User: The target is a DUF1353 domain-containing protein from Pseudomonas.

Target sequence: MAFHSDLVLRQSPTSRRWELAESLRYLTRDNRWAVVPAGYPASIVGPAPIVRAVILHRYLYAHLAQVFSKTEADRIFYRALQEGEVSRPVACAMWFGARVIGRCTWKRAGWAKRA

Starting nanobody, numbered sequentially along the chain: EVQLVESGGGLVQPGGSLRLSCAASGRTSSIYLMGWFRQAPGQEREFVALIIWSNGRTDYSDSAKGRFTISRDNAKNTVYLQMNSLKPEDTGVYFCAAQLYRSTSGSYWGQGTQVTVSS

Predicted structure:
């Protein structure tokens, strides 16, 4: 499977928000790794398959734009949802939202990374 | 493109230690991460350890935690895997891998170095 680690969360000692307790590792079908470090925030609550896919997707946008294009990041997001057995209609809707709305967030993340 | 050369493999008794090295050459300024994978005969290639090049953060598989340590030498573009308390289950071909920023292809791989743990 593409995820090579479990979703493990903890409450941040400083912000008291939930964050990754352990790195989240994802291997693409073309054998590239996406690694979200421990401490990265879990900004939503929900079923573990959705939470991990969202964490990964947000990290790809914010920090790995030089490794994965937006198109690749959105494809990884869809495949991550499929691995977690999220229903096809829901996964398609989330992917579509990422394709449309993510253009705005992608550009903002790129500016923040350069700053 | 990046070329990777592994070394340090060999035959060792259970409980022993080995240190693997992987030297990267070529377009090494674009390295995002380097890591180690292993493959036993008839099995899929298995993640062992990785290091993120920009900040030195490491990550390990469950089987490697507490026994193996990945480290790097930035000046030599070399990553090391110190393997302690080796078990027969650690036997296999150990591959070094590198992943670049802005890569449109998969990871770059070395040829592998054999590690055999046998009494």
């Amino acid at each position: 499977m593409a995820f090579h680690s479990d979703l493990v969360l903890r409450q941040s000692p400083t912000s008291r928000r939930w964050e990754l307790a352990e790195s989240l590792r994802y291997l693409t079908r073309d054998n590239r790794w996406a690694v979200v470090p421990a401490g990265y925030p879990a900004s939503i609550v929900g079923p573990a398959p959705i939470v991990r896919a969202v964490i990964l997707h947000r990290y790809l946008y914010a920090h790995l734009a030089q490794v994965f294009s937006k198109t690749e990041a959105d494809r990884i997001f869809y495949r991550a949802l499929q691995e977690g057995e999220v229903s096809r209609p829901v996964a398609c809707a989330m992917w579509f939202g990422a394709r449309v709305i993510g253009r705005c967030t992608w550009k903002r993340a790129g500016w923040a990374k350069r700053a | 493109e990046v070329q990777l050369v592994e070394s340090g493999g060999g035959l060792v008794q259970p409980g022993g230690s080995l240190r693997l090295s992987c030297a990267a050459s070529g377009r090494t300024s674009s390295i995002y991460l380097m890591g180690w994978f292993r493959q036993a005969p008839g099995q899929e290639r298995e993640f062992v350890a990785l290091i993120i090049w920009s900040n030195g953060r490491t990550d390990y598989s469950d089987s490697a935690k507490g026994r193996f340590t990945i480290s790097r030498d930035n000046a030599k573009n070399t990553v090391y895997l110190q393997m302690n308390s080796l078990k027969p289950e650690d036997t296999g071909v150990y591959f070094c891998a590198a992943q670049l920023y802005r890569s449109t292809s998969g990871s770059y791989w070395g040829q592998g170095t054999q590690v055999t743990v046998s009494s």

Reply: All structures and outcomes here are computed predictions, not laboratory measurements.

User: What does p.Tyr101Lys, in the nanobody's CDR3, do?

Reply: The starting nanobody has no reliable placement on the target, so Tyr101 has no contacts to describe. The mutation is a predicted gain and gives us the working design. Lys101 rests against target Gln66, and its flexible chain may suit that polar loop better than a rigid ring.

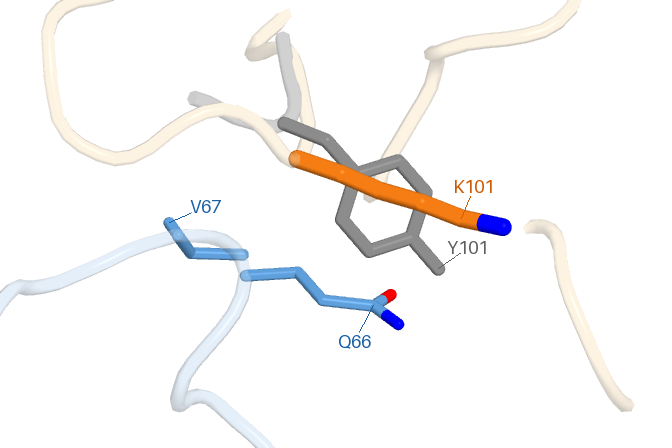
The p.Tyr101Lys site, with the old side chain in gray, the new one in orange, and target Gln66 and Val67 in blue. Each close-up shows one of several predicted models, with close polar atoms joined by dashes; the description keeps to bonds found in a majority of the models.

User: Gly106 in CDR3 just grazes target Arg32. How does p.Gly106Phe fare?

Reply: This design is expected to be a weaker binder and is set aside. It has no dependable pose, perhaps because the loop needs glycine's flexibility or lacks room for a ring.

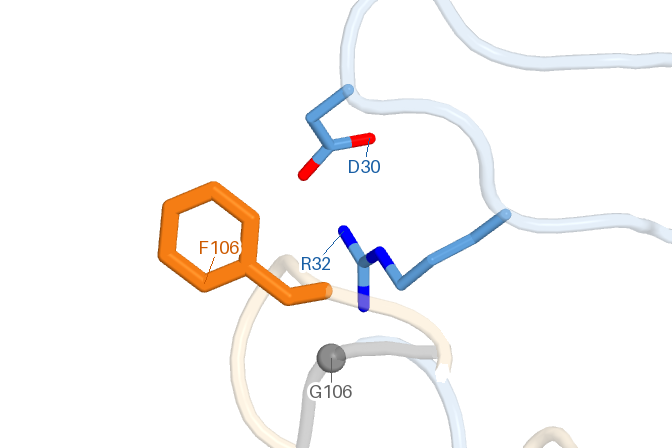
Mutation p.Gly106Phe, shown with target Asp30 and Arg32.

User: Its neighbor Ser107 hydrogen-bonds to the backbone of target Asn31. What about p.Ser107Asn?

Reply: The prediction is essentially unchanged, so serine stays. Asparagine bonds to the backbone of the same target residue, apparently replacing one small polar group with an equivalent.

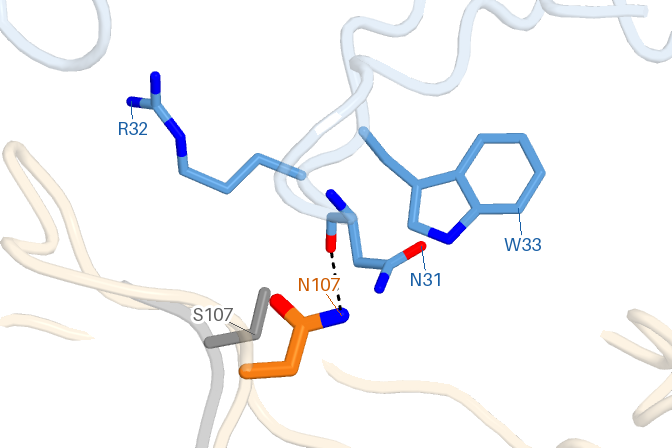
The p.Ser107Asn site beside target Asn31, Arg32 and Trp33.

User: In CDR2, Leu50 lies against target Val35. What happens with p.Leu50Met?

Reply: It brings a predicted loss, and leucine is kept. Methionine touches target Trp33 as well as Val35, so the contacts alone don't explain the result. Its more flexible chain may be costlier to hold in place.

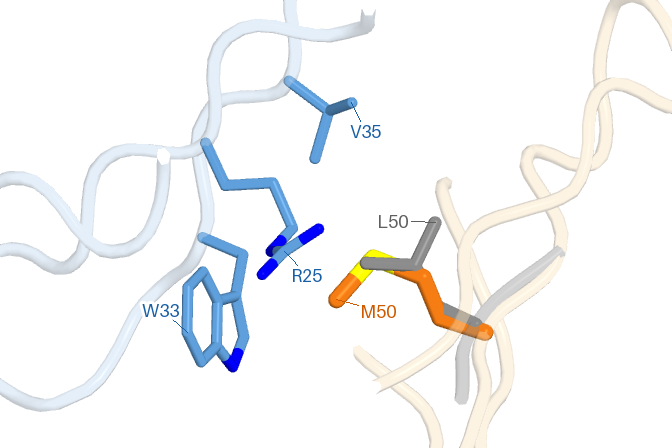
A view of p.Leu50Met with target Arg25, Trp33 and Val35.

User: Gln99 in CDR3 contacts target Arg32 and Trp33 and hydrogen-bonds to the Trp33 backbone. What does p.Gln99Leu do?

Reply: The predicted loss is large, so glutamine remains. The nanobody can no longer be placed with confidence. Leucine's side chain cannot hydrogen-bond, which probably leaves a backbone group on the target's strand without a partner.

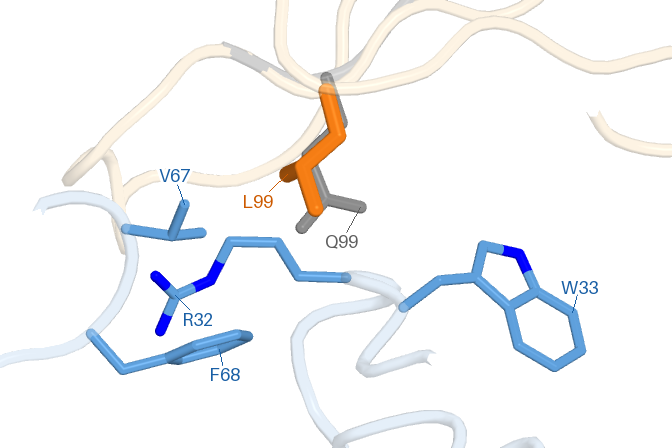
The p.Gln99Leu variant laid onto the earlier pose, with target Arg32, Trp33, Val67 and Phe68.

User: Ser103 in CDR3 hydrogen-bonds through its own backbone to target Arg32. How about p.Ser103Val?

Reply: A weaker binder is expected, and the mutation is dropped. No convincing pose emerges. Since the original bond uses the backbone, valine may act indirectly, with its branched side chain crowding or reshaping the loop.

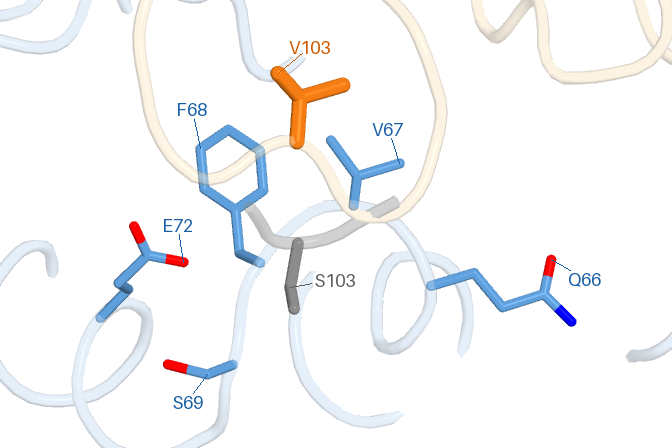
The p.Ser103Val variant overlaid on the earlier pose, with target Gln66 through Ser69 and Glu72.

User: Tyr32 in CDR1 hydrogen-bonds to the backbone of target Val35 and leans on target Leu64 and Val67. What comes of p.Tyr32Phe?

Reply: A large predicted loss follows, so tyrosine stays. The variant lacks a reliable pose although only a hydroxyl has been removed. That suggests the hydroxyl's bond to the target strand is an anchor the ring alone cannot replace.

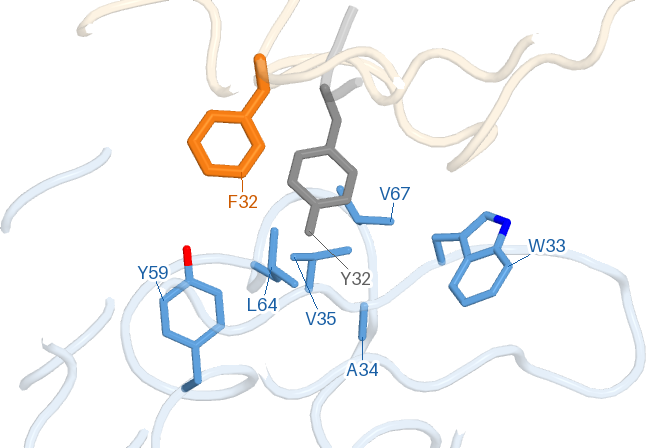
Mutation p.Tyr32Phe among target residues including Val35, Leu64 and Val67.

User: Ile52 in CDR2 also sits against target Val35. What is the effect of p.Ile52Ala?

Reply: This is expected to be a much weaker binder and is not carried forward. Its placement becomes uncertain. Alanine is probably too short to cover the target's valine, leaving a gap in the hydrophobic packing.

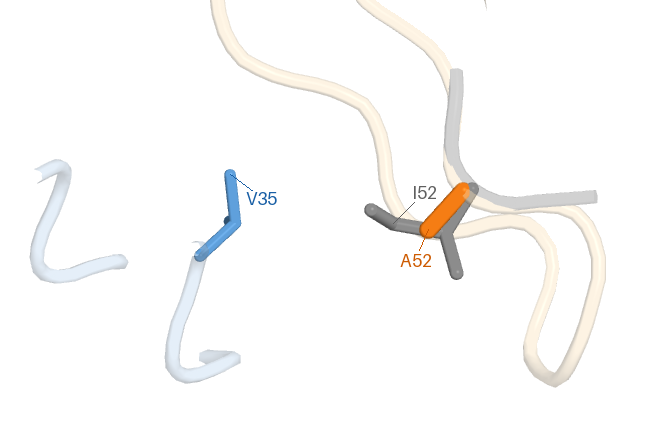
The p.Ile52Ala variant laid onto the earlier pose, next to target Val35.

User: Arg102 in CDR3 only brushes target Gln66 and Val67. And p.Arg102Gly?

Reply: It gives a large predicted loss, so arginine is retained. There is no trustworthy pose, which such light contacts hardly explain. Glycine may make the loop too mobile to hold its shape.

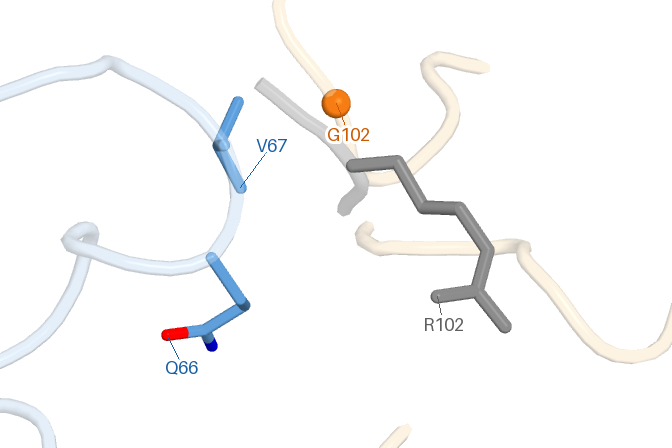
The p.Arg102Gly site with target Gln66 and Val67.

User: Back at the nanobody's Ile52, which contacts target Val35, how does p.Ile52Leu compare?

Reply: The result is a predicted loss, smaller than with alanine, and isoleucine stays. Leucine only skims target Val35. It has the same atoms as isoleucine but branches differently, so shape seems to matter along with hydrophobicity.

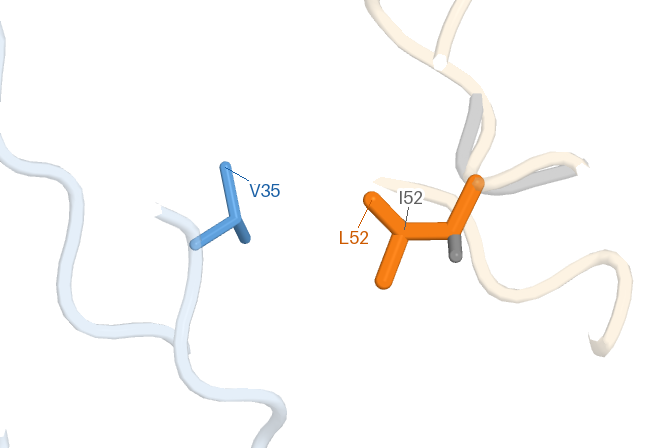
A close-up of p.Ile52Leu and target Val35.

User: What about p.Tyr32Val, at the CDR1 tyrosine that bonds to target Val35 and touches target Leu64 and Val67?

Reply: A far weaker binder is expected, leaving the working design as it is. The variant finds no clear placement. Valine, like phenylalanine, lacks the hydroxyl, and both results suggest that a purely hydrophobic side chain is not enough here.

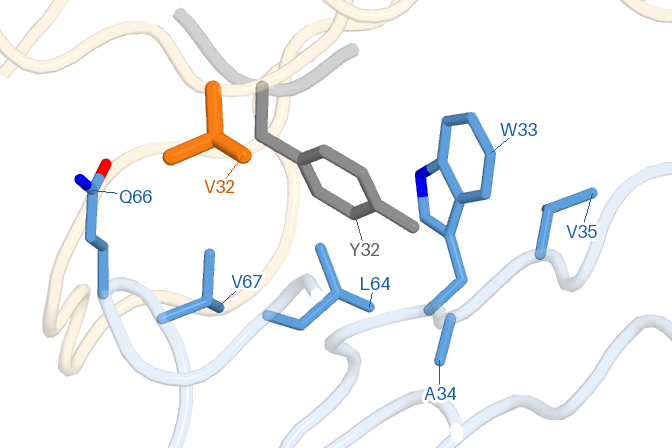
Mutation p.Tyr32Val, with target residues including Val35, Leu64 and Val67.

User: The nanobody's Arg102 still has its glancing contact with target Gln66 and Val67. What does p.Arg102Met do?

Reply: Predicted binding is about level, and the mutation is not adopted. Methionine lies along target Gln66, Val67, Phe68 and Ser69, and its backbone hydrogen-bonds to that of Val67. These added contacts bring no evident benefit, but arginine's charge appears dispensable.

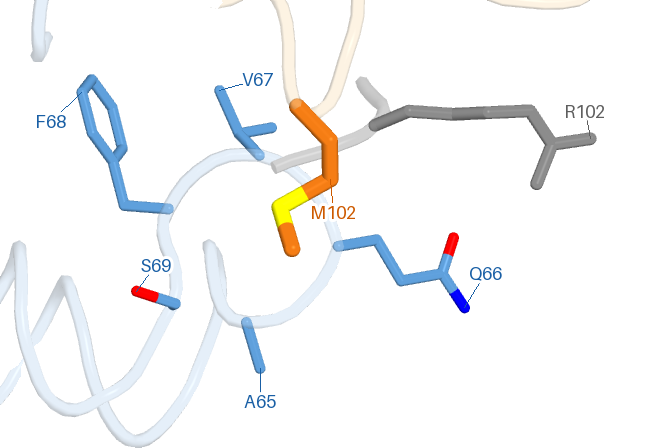
The p.Arg102Met site alongside target Ala65 through Ser69.

User: How does p.Ser103Gly turn out, given the bond between that CDR3 serine's backbone and target Arg32?

Reply: No real change is predicted, so serine remains. Glycine makes no consistent target contact, suggesting that the bond contributes little. Valine's loss therefore more likely reflects its bulk or branching.

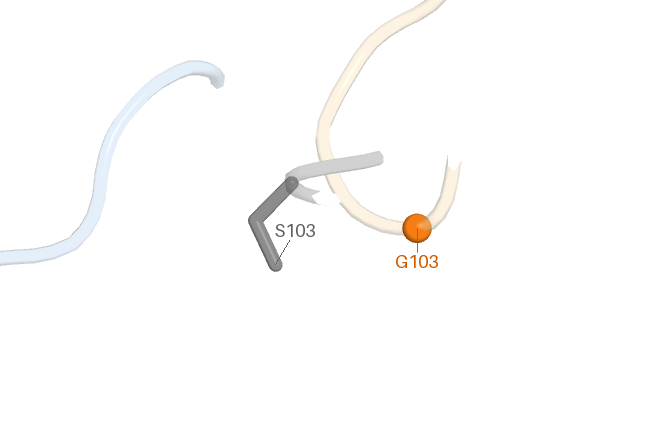
Mutation p.Ser103Gly, with the old binder laid onto the new pose.

User: Ser107 in CDR3 bonds to the backbone of target Asn31. What happens with p.Ser107Met?

Reply: This is expected to be a stronger binder, and the working design becomes p.Tyr101Lys + p.Ser107Met. Methionine gives up the hydrogen bond and settles against target Trp33. Covering that aromatic ring with a long nonpolar chain is probably worth more than the bond made by serine or asparagine.

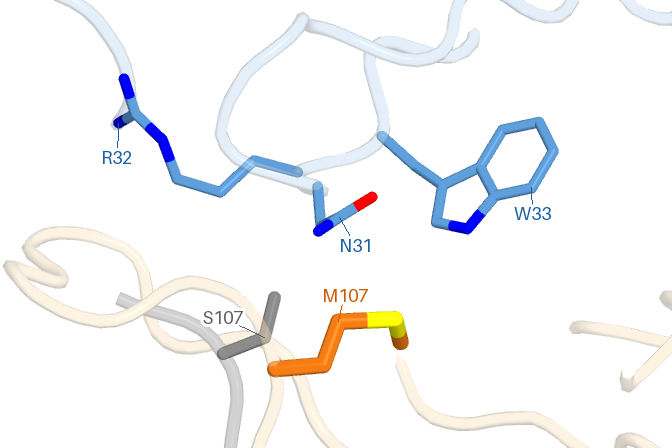
A view of p.Ser107Met with target Asn31, Arg32 and Trp33.

User: Arg57 in CDR2 touches target Pro37 and hydrogen-bonds to the backbone of target Ala38. How does p.Arg57Tyr fare?

Reply: It yields a predicted gain and joins the working design. Tyrosine preserves both interactions and also reaches target Ser23. Its ring likely offers the proline a firmer surface, while its hydroxyl can still serve in a hydrogen bond.

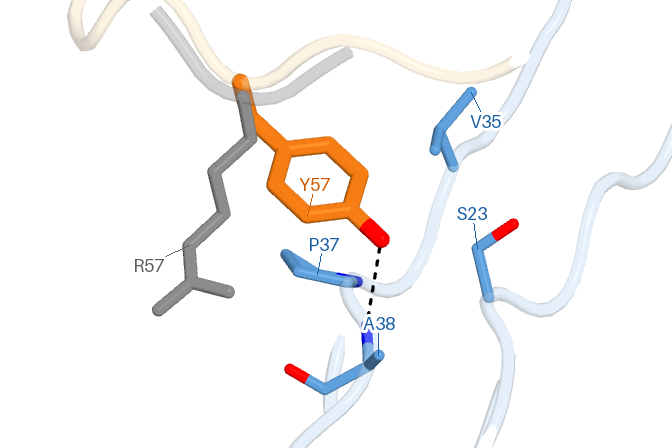
The p.Arg57Tyr site with target Ser23, Val35, Pro37 and Ala38.

User: In this working design, Arg102 of CDR3 bonds to the backbones of target Ala65 and Gln66 and lies against Gln66 and Val67. What about p.Arg102Ala?

Reply: The prediction hardly moves, and arginine is kept. Alanine makes just a backbone-to-backbone hydrogen bond with target Gln66. With alanine and methionine tolerated but glycine not, this position probably supports loop shape more than any particular side-chain contact.

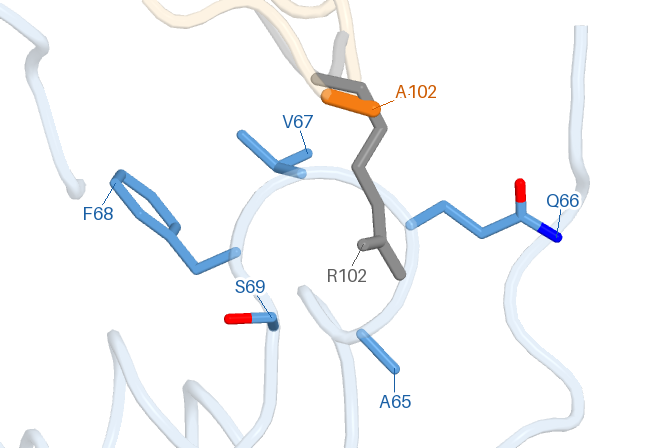
Mutation p.Arg102Ala beside target Ala65 through Ser69.

User: The backbone of the nanobody's Ser103 still bonds to target Arg32. What does p.Ser103Gly do with Met107 and Tyr57 present?

Reply: It is again neutral in the prediction and is left out. Glycine has no lasting contact with the target, so the bond seems dispensable in this setting too.

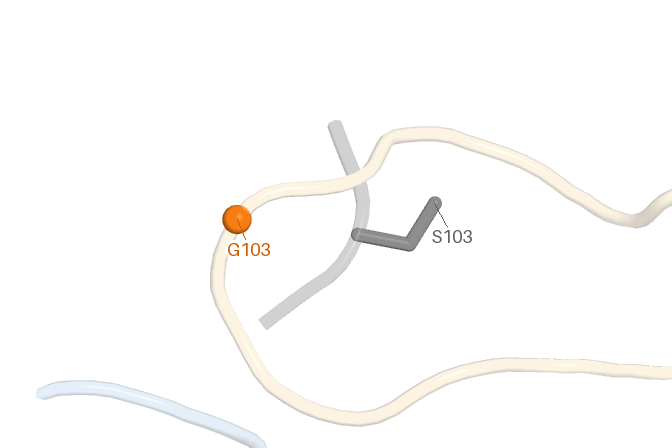
The p.Ser103Gly site, with the previous binder superimposed on the new pose.

User: Lys101 in CDR3 rests on target Gln66. What is the effect of p.Lys101Leu?

Reply: Binding is expected to be much the same, so lysine stays. Leucine also contacts target Gln66. The earlier gain at this position may thus owe more to replacing the ring with an aliphatic chain than to adding a charge.

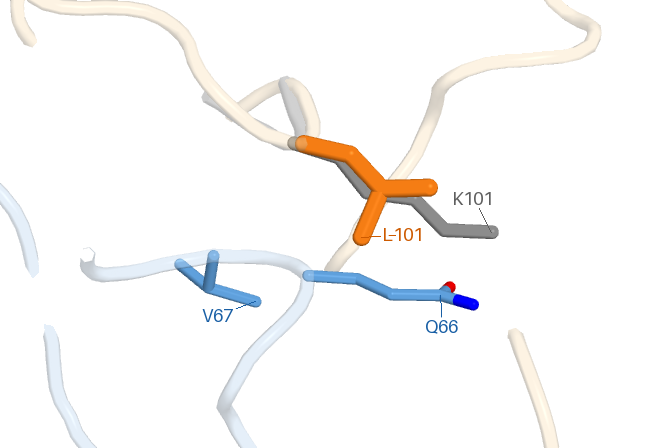
A close-up of p.Lys101Leu with target Gln66 and Val67.

User: The nanobody's Gln99 still touches target Arg32 and Trp33 and bonds to the latter's backbone. How about p.Gln99Ile?

Reply: That produces a large predicted loss, and glutamine is retained. As with leucine, no reliable pose remains. Both nonpolar replacements point to a need for the amide's hydrogen bond.

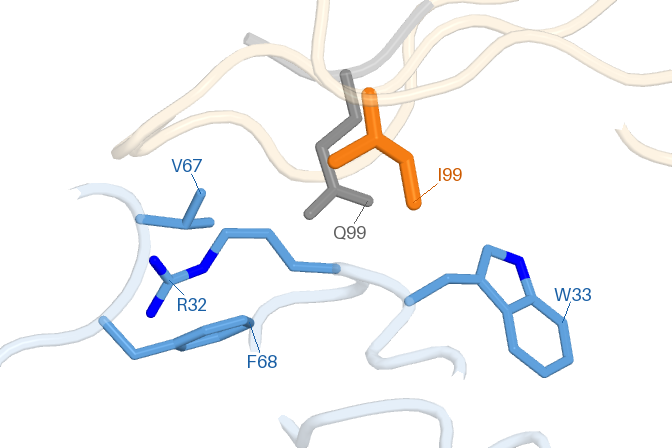
The p.Gln99Ile variant laid onto the earlier pose, with target Arg32, Trp33, Val67 and Phe68.

User: Which design comes out best overall?

Reply: It is p.Arg57Tyr + p.Tyr101Lys + p.Ser107Met, which is expected to be a much stronger binder than the starting nanobody, though confidence in its modelled interface is only moderate.

Final sequence: EVQLVESGGGLVQPGGSLRLSCAASGRTSSIYLMGWFRQAPGQEREFVALIIWSNGYTDYSDSAKGRFTISRDNAKNTVYLQMNSLKPEDTGVYFCAAQLKRSTSGMYWGQGTQVTVSS

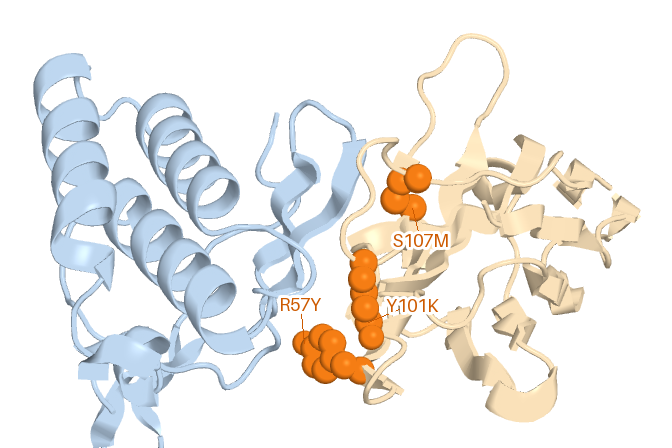
The whole final complex, with the target in pale blue, the binder in pale orange and the mutated side chains as orange spheres.

User: What does this target want from a binder?

Reply: The predictions favor side chains that hydrogen-bond to the backbone of the target's strand, with hydrophobic packing around them. The binder's Tyr32 and Gln99 appear to be the anchors, bonding to target Val35 and Trp33 respectively. Binder Leu50 and Ile52 cover that valine, a long nonpolar chain such as Met107 suits the tryptophan, and Tyr57 combines packing on target Pro37 with a bond to target Ala38.

Other modelled contacts are untested by mutation. Binder Phe37 and Phe47 also meet target Trp33, while binder Asp59 and Lys65 form salt bridges with target Arg25 and Glu22 respectively.

Part of CDR3 is more permissive, accepting lysine or leucine at 101, arginine, methionine or alanine at 102, and serine or glycine at 103. The predictions argue against purely nonpolar residues at binder positions 32 and 99, shrinking or reshaping Ile52, and methionine at 50. They also disfavor tyrosine at 101, glycine at 102, valine at 103 and phenylalanine at 106.